Engineer: The site on this HEAT repeat domain-containing protein from a Paracoccaceae bacterium mixes phenylalanines and leucines with acidic and amide side chains. How does a binder cover the greasy parts while satisfying the polar ones?

The target: MAKKSPINLKELERFYDLNHEKEDFPDNLLNQLPDDEFENANTWLLKRYLENDNRLPADIEIRILDLLPHLSGWEAKLHLLQILPYITVPKSRSSTIKEILLALIKENNKFIRAWAYNGLYHLQTCHPEYKTEMITLLNNAYSNEAPSIKARIRNILRDDEWLS

The starting design, an 86-residue helical minibinder: SRRARTLRLIRKIRAMKRKLEEGRAMGPRLSQKARDRLDFDGAFLIAAARAYLRAQEENGVPPTRELNAVARLADELERALERLRA

Folding the sequences together gives this model.
Amino acid sequence: MAKKSPINLKELERFYDLNHEKEDFPDNLLNQLPDDEFENANTWLLKRYLENDNRLPADIEIRILDLLPHLSGWEAKLHLLQILPYITVPKSRSSTIKEILLALIKENNKFIRAWAYNGLYHLQTCHPEYKTEMITLLNNAYSNEAPSIKARIRNILRDDEWLS
Amino acid sequence: SRRARTLRLIRKIRAMKRKLEEGRAMGPRLSQKARDRLDFDGAFLIAAARAYLRAQEENGVPPTRELNAVARLADELERALERLRA
């Protein structure tokens, strides 16, 4: 029997519904981090905020990027990887984020690997100097990865008409 | 461990309760921005604590002394938040 998520989403959804329109909602969430006990809840709330078409100022985006190496739980890391397509990675952070993502594609957890590949794709959209390296990496991973990760990589390559 | 995580949560709830009580005691000296921050942090901690409790219950964890303390302290925190909002 597979273990269920440690987060009861009903309480978090109610909190989001009551608070997401308040000024400084993302700033207030980030002010509570890092925190081992609540990083899953905070990063889930940030993810929901961005999935509902909200935008972040550049300083908040940088704080999110700087948070990633300090998260202790892989679920919180997964949330930030899922956030990454909604934010811009500035040049000042691109090398560090690339190194983190390259480490994450080596993780045993296939959900982490899948979204880390998505993150590497996103990074080259922000900084085209990485394009050739990322194309090579994604094509190689397509040949060598688990089926669910192959499917994600195929969708990435198809949507941009990258190599076929 | 679960027990260690639960004890850290208890400490966080108590600390937040003190912050809400101190904020209320400041009355008009507490700026609106500071009041809004306390309200947000208090409401978040109540929600996160109750989410934690429900997850333990859903995973079949029996109600330990520490988990019962979290439940009681979340209720106390909620009342402190209500007083701040009044």
């Amino acid at each position: 029997m597979a273990k269920k998520s440690p987060i009861n989403l009903k309480e978090l959804e109610r909190f989001y519904d009551l608070n997401h329109e308040k000024e400084d909602f993302p700033d207030n969430l980030l002010n509570q981090l890092p925190d081992d006990e609540f990083e899953n809840a905070n990063t889930w709330l940030l993810k929901r905020y961005l999935e509902n078409d909200n935008r972040l100022p550049a300083d908040i985006e940088i704080r999110i990027l700087d948070l990633l190496p300090h998260l202790s739980g892989w679920e919180a890391k997964l949330h930030l990887l899922q956030i990454l397509p909604y934010i811009t990675v500035p040049k000042s952070r691109s090398s560090t984020i690339k190194e983190i993502l390259l480490a994450l594609i080596k993780e045993n957890n296939k959900f982490i690997r899948a979204w880390a590949y998505n993150g590497l794709y996103h990074l080259q959209t922000c900084h085209p100097e990485y394009k050739t390296e990322m194309i090579t990496l994604l094509n190689n991973a397509y040949s060598n990865e688990a089926p669910s990760i192959k499917a994600r990589i195929r969708n990435i390559l198809r949507d941009d008409e990258w190599l076929s | 461990s679960r027990r260690a995580r639960t004890l850290r949560l208890i400490r966080k709830i108590r600390a937040m309760k003190r912050k809400l009580e101190e904020g209320r005691a400041m009355g008009p000296r507490l700026s609106q921005k500071a009041r809004d921050r306390l309200d947000f942090d208090g409401a978040f901690l109540i929600a996160a604590a109750r989410a934690y409790l429900r997850a333990q219950e859903e995973n079949g964890v029996p109600p330990t002394r520490e988990l019962n303390a979290v439940a009681r302290l979340a209720d106390e925190l909620e009342r402190a938040l209500e007083r701040l909002r009044a």

Analyst: Every structure and change in binding here is computed, not measured. Mutated residues are the binder's, and their partners are the target's.

Engineer: The first round puts serine in place of Phe40, which rests against the target's Phe15, Phe25, Asn28 and Leu29. How does the interaction change?

Analyst: It is predicted to be greatly diminished, and no reliable pose emerges. Serine is probably too small and polar to cover that hydrophobic patch.

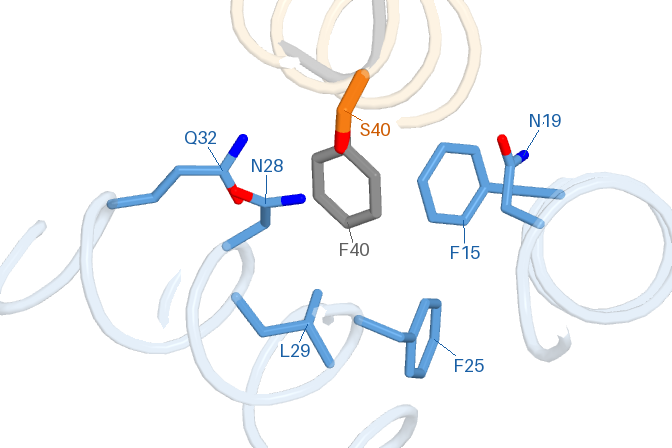
Serine in place of Phe40, overlaid on the earlier pose near Phe15, Phe25 and Leu29, with the old side chain gray, the new orange and target residues blue. In every panel, a dashed line is a polar contact in that particular model; the discussion ignores those that don't recur across predictions.

Engineer: I only have budget for improvements. Does serine in place of Ala51, which touches Glu11, qualify?

Analyst: It qualifies; predicted binding goes up, making this the current lead. Ser51 hydrogen-bonds to the backbone of Asn8, their backbones also bond, and it contacts Glu11 and Leu12. The binder's Ala55 now reaches Ile7. A small hydroxyl seems to suit this exposed loop backbone.

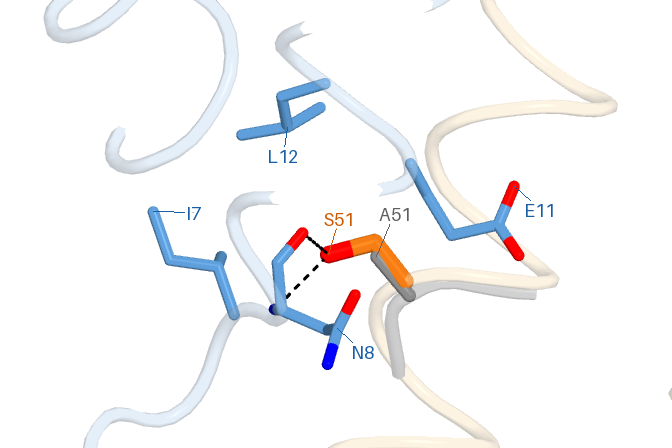
Serine in place of Ala51, with Ile7, Asn8, Glu11 and Leu12.

Engineer: Summarise the consequence of tyrosine in place of Arg37, which lies against Asn31.

Analyst: Sharply reduced binding is predicted, with no dependable pose. That lone contact hardly explains it, though arginine's charge and flexibility may suit this polar edge.

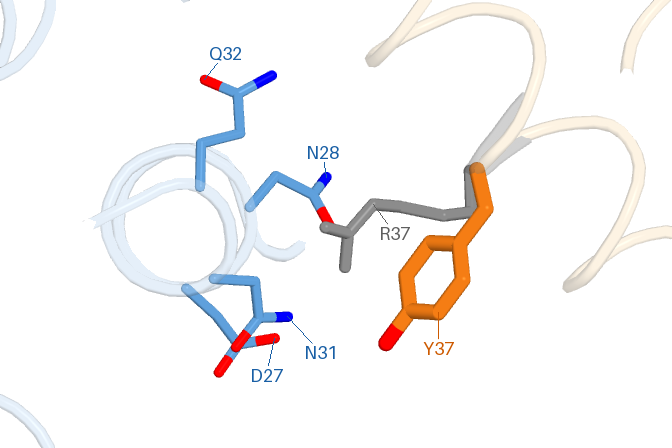
Tyrosine in place of Arg37, overlaid on the earlier pose near Asp27, Asn28 and Asn31.

Engineer: What does lysine in place of Phe40, on the Phe15, Phe25 and Leu29 patch, do to the interaction?

Analyst: It is greatly diminished in the model, which settles on no pose. Lysine has length but, like serine, lacks the broad nonpolar face this patch apparently needs.

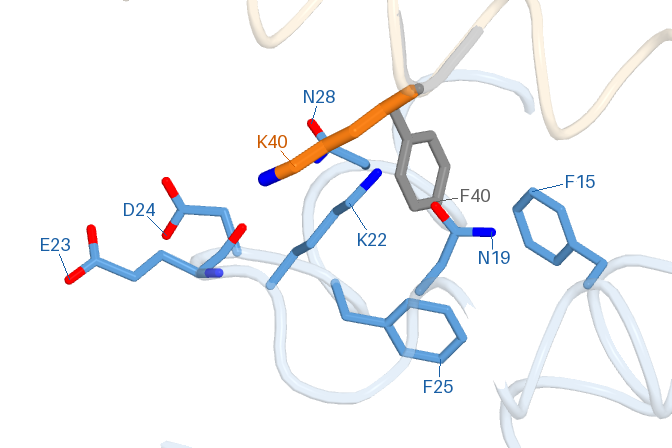
Lysine in place of Phe40, overlaid on the earlier pose near Phe15, Lys22 and Phe25.

Engineer: Lys12 forms salt bridges with Asp35 and Glu37 and leans on Phe38. Does histidine in its place earn my budget?

Analyst: It doesn't; predicted binding is flat, so lysine stays. Histidine keeps only the Phe38 contact, suggesting those bridges contribute little.

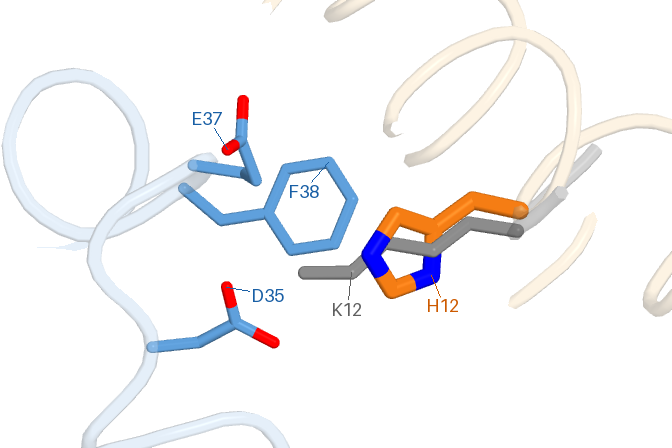
Histidine in place of Lys12, with Asp35, Glu37 and Phe38.

Engineer: Sum up aspartate in place of Ser51, which bonds to Asn8 and touches Glu11 and Leu12.

Analyst: Much weaker predicted binding, without a trustworthy pose. A larger, negative side chain probably sits badly beside Glu11 and the loop's backbone carbonyls.

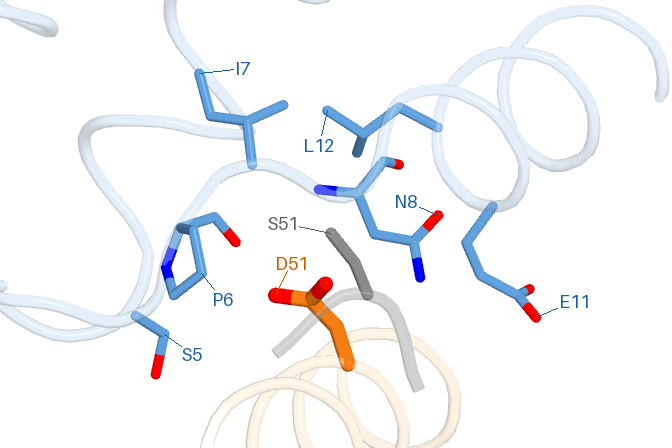
Aspartate in place of Ser51, with Asn8, Glu11 and Leu12.

Engineer: How does arginine in place of Lys12, beside Asp35, Glu37 and Phe38, alter the interaction?

Analyst: It is predicted to be strongly diminished. Arginine keeps both salt bridges and the Phe38 contact, while the binder's distant Asn59 loses touch with Lys4. The contacts don't explain so large a drop.

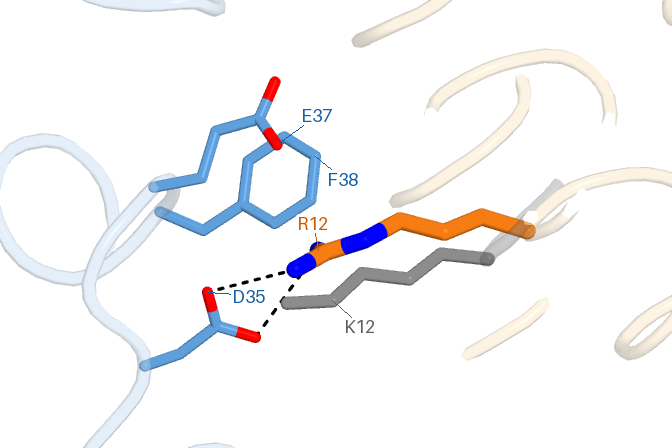
Arginine in place of Lys12, with Asp35, Glu37 and Phe38.

Engineer: Ala47 sits against Phe15. Is asparagine in its place worth paying for?

Analyst: No; computed binding falls steeply, and the placement becomes uncertain. A bulkier, polar group likely crowds the ring where a methyl fits.

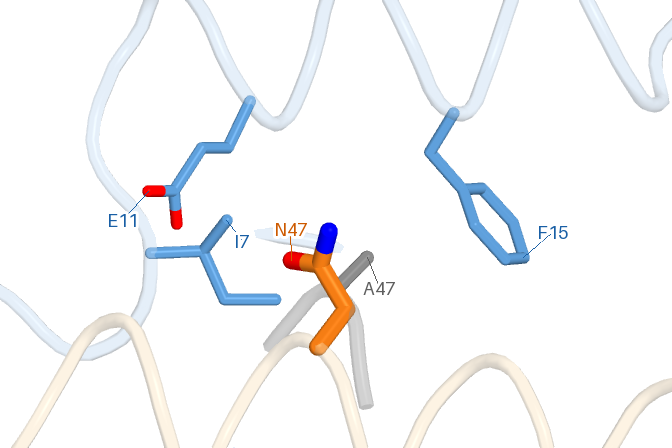
Asparagine in place of Ala47, with Ile7, Glu11 and Phe15.

Engineer: Arg54 contacts Asn8 and Glu11, forming a salt bridge with the latter. What follows from glutamine in its place?

Analyst: Reduced binding, by prediction. Glutamine retains only Asn8. Shorter and neutral, it gives up both packing and charge pairing with Glu11, which may account for the loss.

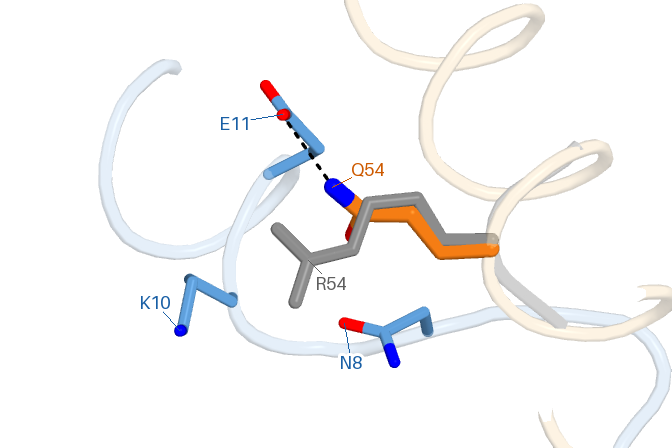
Glutamine in place of Arg54, with Asn8, Lys10 and Glu11.

Engineer: How does the interaction respond to tyrosine in place of Ala48, which touches Phe38?

Analyst: It is predicted to be enhanced, and the current lead now carries Tyr48 with Ser51. The ring contacts Ile7, Phe38 and Ala41, and tyrosine hydrogen-bonds to the backbone of Glu37, probably filling space alanine leaves empty. The binder's Arg5 gains Pro6 and a salt bridge to Glu37, while its Lys12 loses that bridge and its Arg8 stops packing there.

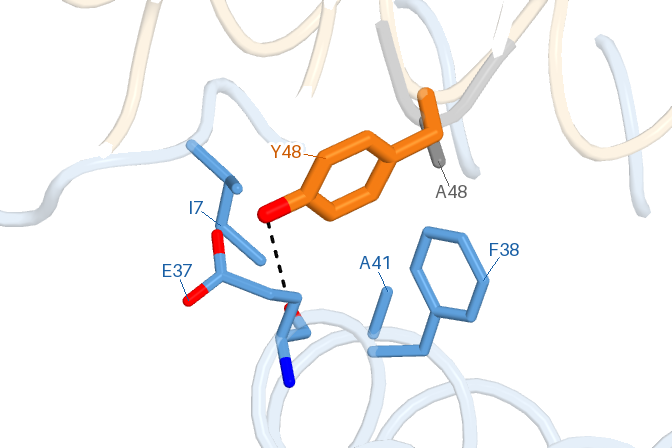
Tyrosine in place of Ala48, with Ile7, Glu37, Phe38 and Ala41.

Engineer: Phe44 nestles among Phe15, Gln32, Phe38, Ala41, Asn42 and Leu45. Does arginine in its place qualify?

Analyst: It doesn't; predicted binding plunges, leaving no credible pose. Burying a charge in this largely nonpolar pocket is presumably costly.

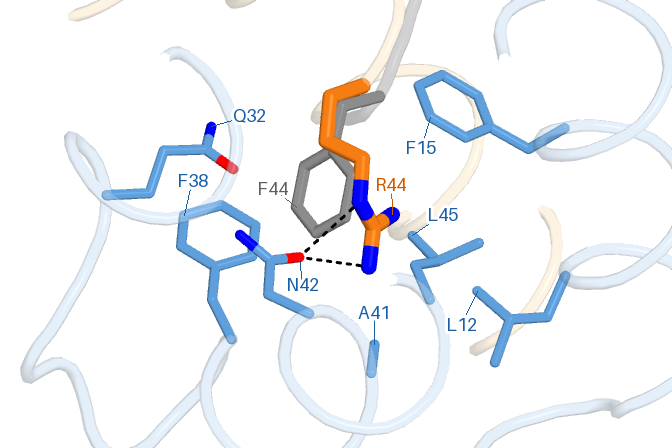
Arginine in place of Phe44, with Phe15, Phe38, Ala41 and Leu45.

Engineer: Summarise serine in place of Arg5, which touches Pro6 and pairs with Glu37.

Analyst: Essentially unaltered predicted binding, so arginine stays. Serine only grazes Glu37, suggesting this bridge is dispensable too.

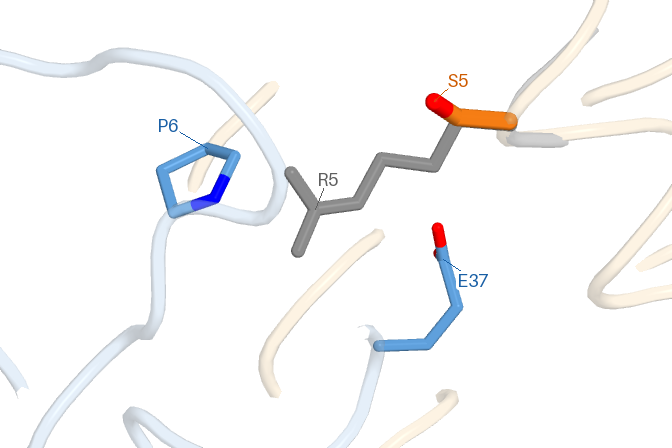
Serine in place of Arg5, with Pro6 and Glu37.

Engineer: Ala55 meets Pro6, Ile7 and Asn8. Does valine in its place alter the interaction?

Analyst: The prediction leaves it about the same, and alanine stays. Valine meets the same residues. The binder's Tyr48 trades its Ile7 contact for a hydrogen bond to Glu37, and its Arg5 and Arg8 contacts shift. The extra bulk seems merely tolerated.

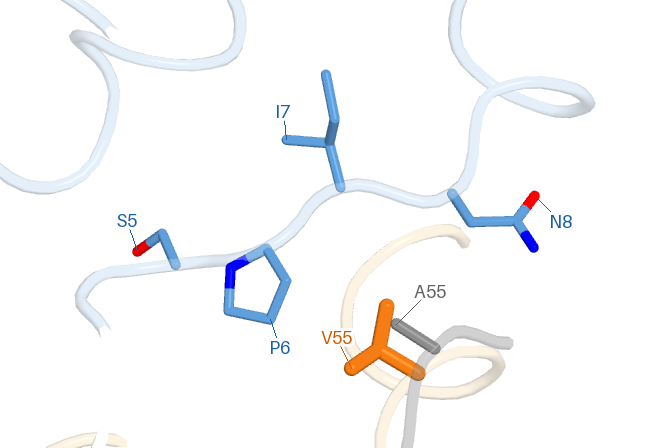
Valine in place of Ala55, with Pro6, Ile7 and Asn8.

Engineer: Does glutamine in place of Ala47, against Phe15, make the budget?

Analyst: No; predicted binding goes down. Glutamine keeps Phe15 and hydrogen-bonds to the backbone of Glu11, but the binder's Arg50 loses Glu11 and its Ser51 packs less against Asn8, while contacts around Glu37 shift. As with asparagine, crowding is plausible, perhaps eased by the more flexible chain.

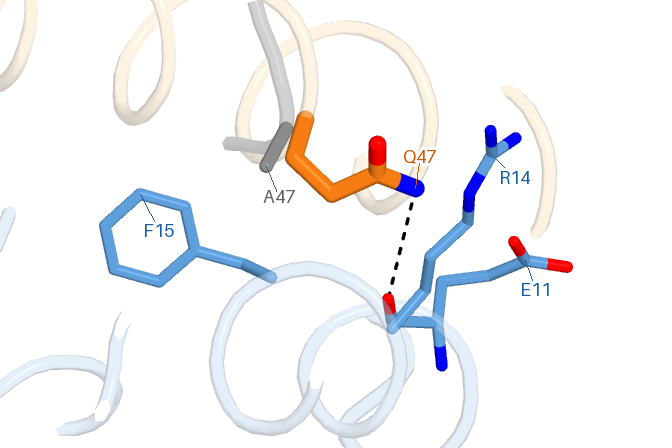
Glutamine in place of Ala47, with Glu11, Arg14 and Phe15.

Engineer: Lys12 now pairs with Asp35 and touches Glu37 and Phe38. Sum up tyrosine in its place.

Analyst: No real change in predicted binding; the current lead stands. Tyrosine contacts all three and hydrogen-bonds to Asp35, and the binder's Arg5 and Tyr48 gain contacts with Glu37. As with histidine, positive charge appears optional.

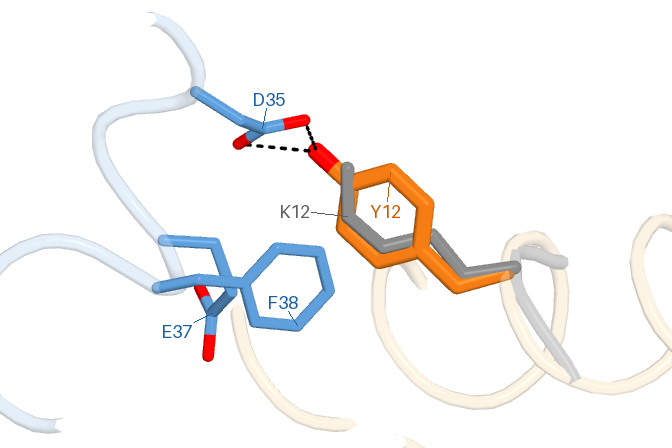
Tyrosine in place of Lys12, with Asp35, Glu37 and Phe38.

Engineer: Glu58 hydrogen-bonds to Asn8. How does aspartate in its place affect the interaction?

Analyst: It is predicted to be about unaltered, so glutamate stays. The shorter acid still bonds to Asn8. The binder's Arg54 loses its salt bridge to Glu11, hinting that its packing there matters more than the bridge.

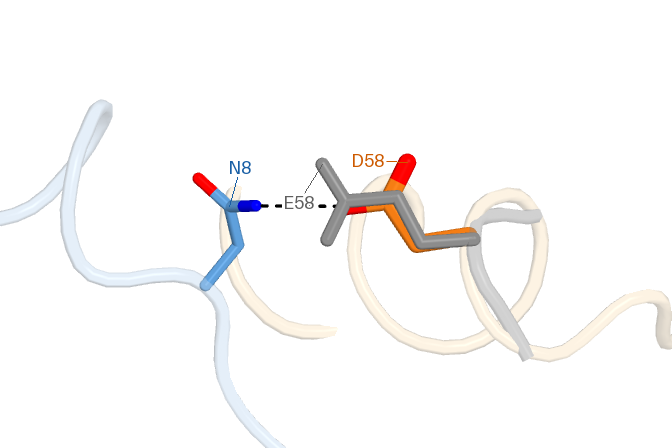
Aspartate in place of Glu58, with Asn8.

Engineer: Which design is best overall?

Analyst: The one with serine in place of Ala51 and tyrosine in place of Ala48. It is predicted to bind far better than the start, with a confidently modelled interface.

Its sequence: SRRARTLRLIRKIRAMKRKLEEGRAMGPRLSQKARDRLDFDGAFLIAYARSYLRAQEENGVPPTRELNAVARLADELERALERLRA

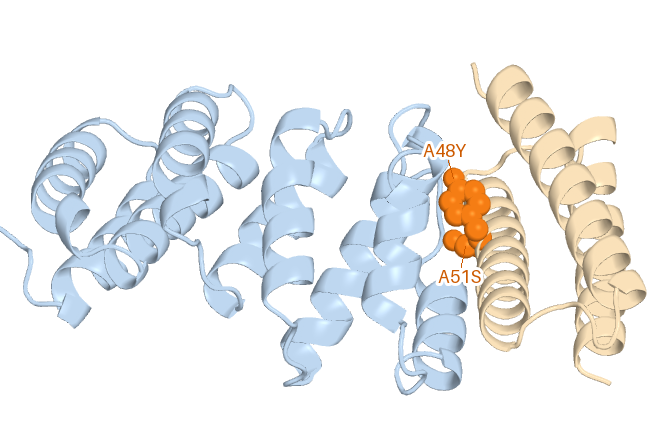
The whole final complex, target pale blue and binder pale orange, with the side chains that differ from the start as orange spheres.

Engineer: So what does this target want from a binder?

Analyst: The predictions favor an interface carried by the binder's second helix. Phe40 and Phe44 cover the hydrophobic surface around the target's Phe15, and Tyr48 adds a ring against Ile7, Phe38 and Ala41. Position 47 does best as a small alanine, and position 51 as a serine bonding to the Asn8 backbone. Arginine is favored at 54, beside Glu11, and over tyrosine at 37.

Binder positions 5, 12, 55 and 58 tolerate some change without predicted gain, although arginine at 12 fares badly. The predictions argue against polar or charged replacements for the two phenylalanines, amides at 47 and an acid at 51.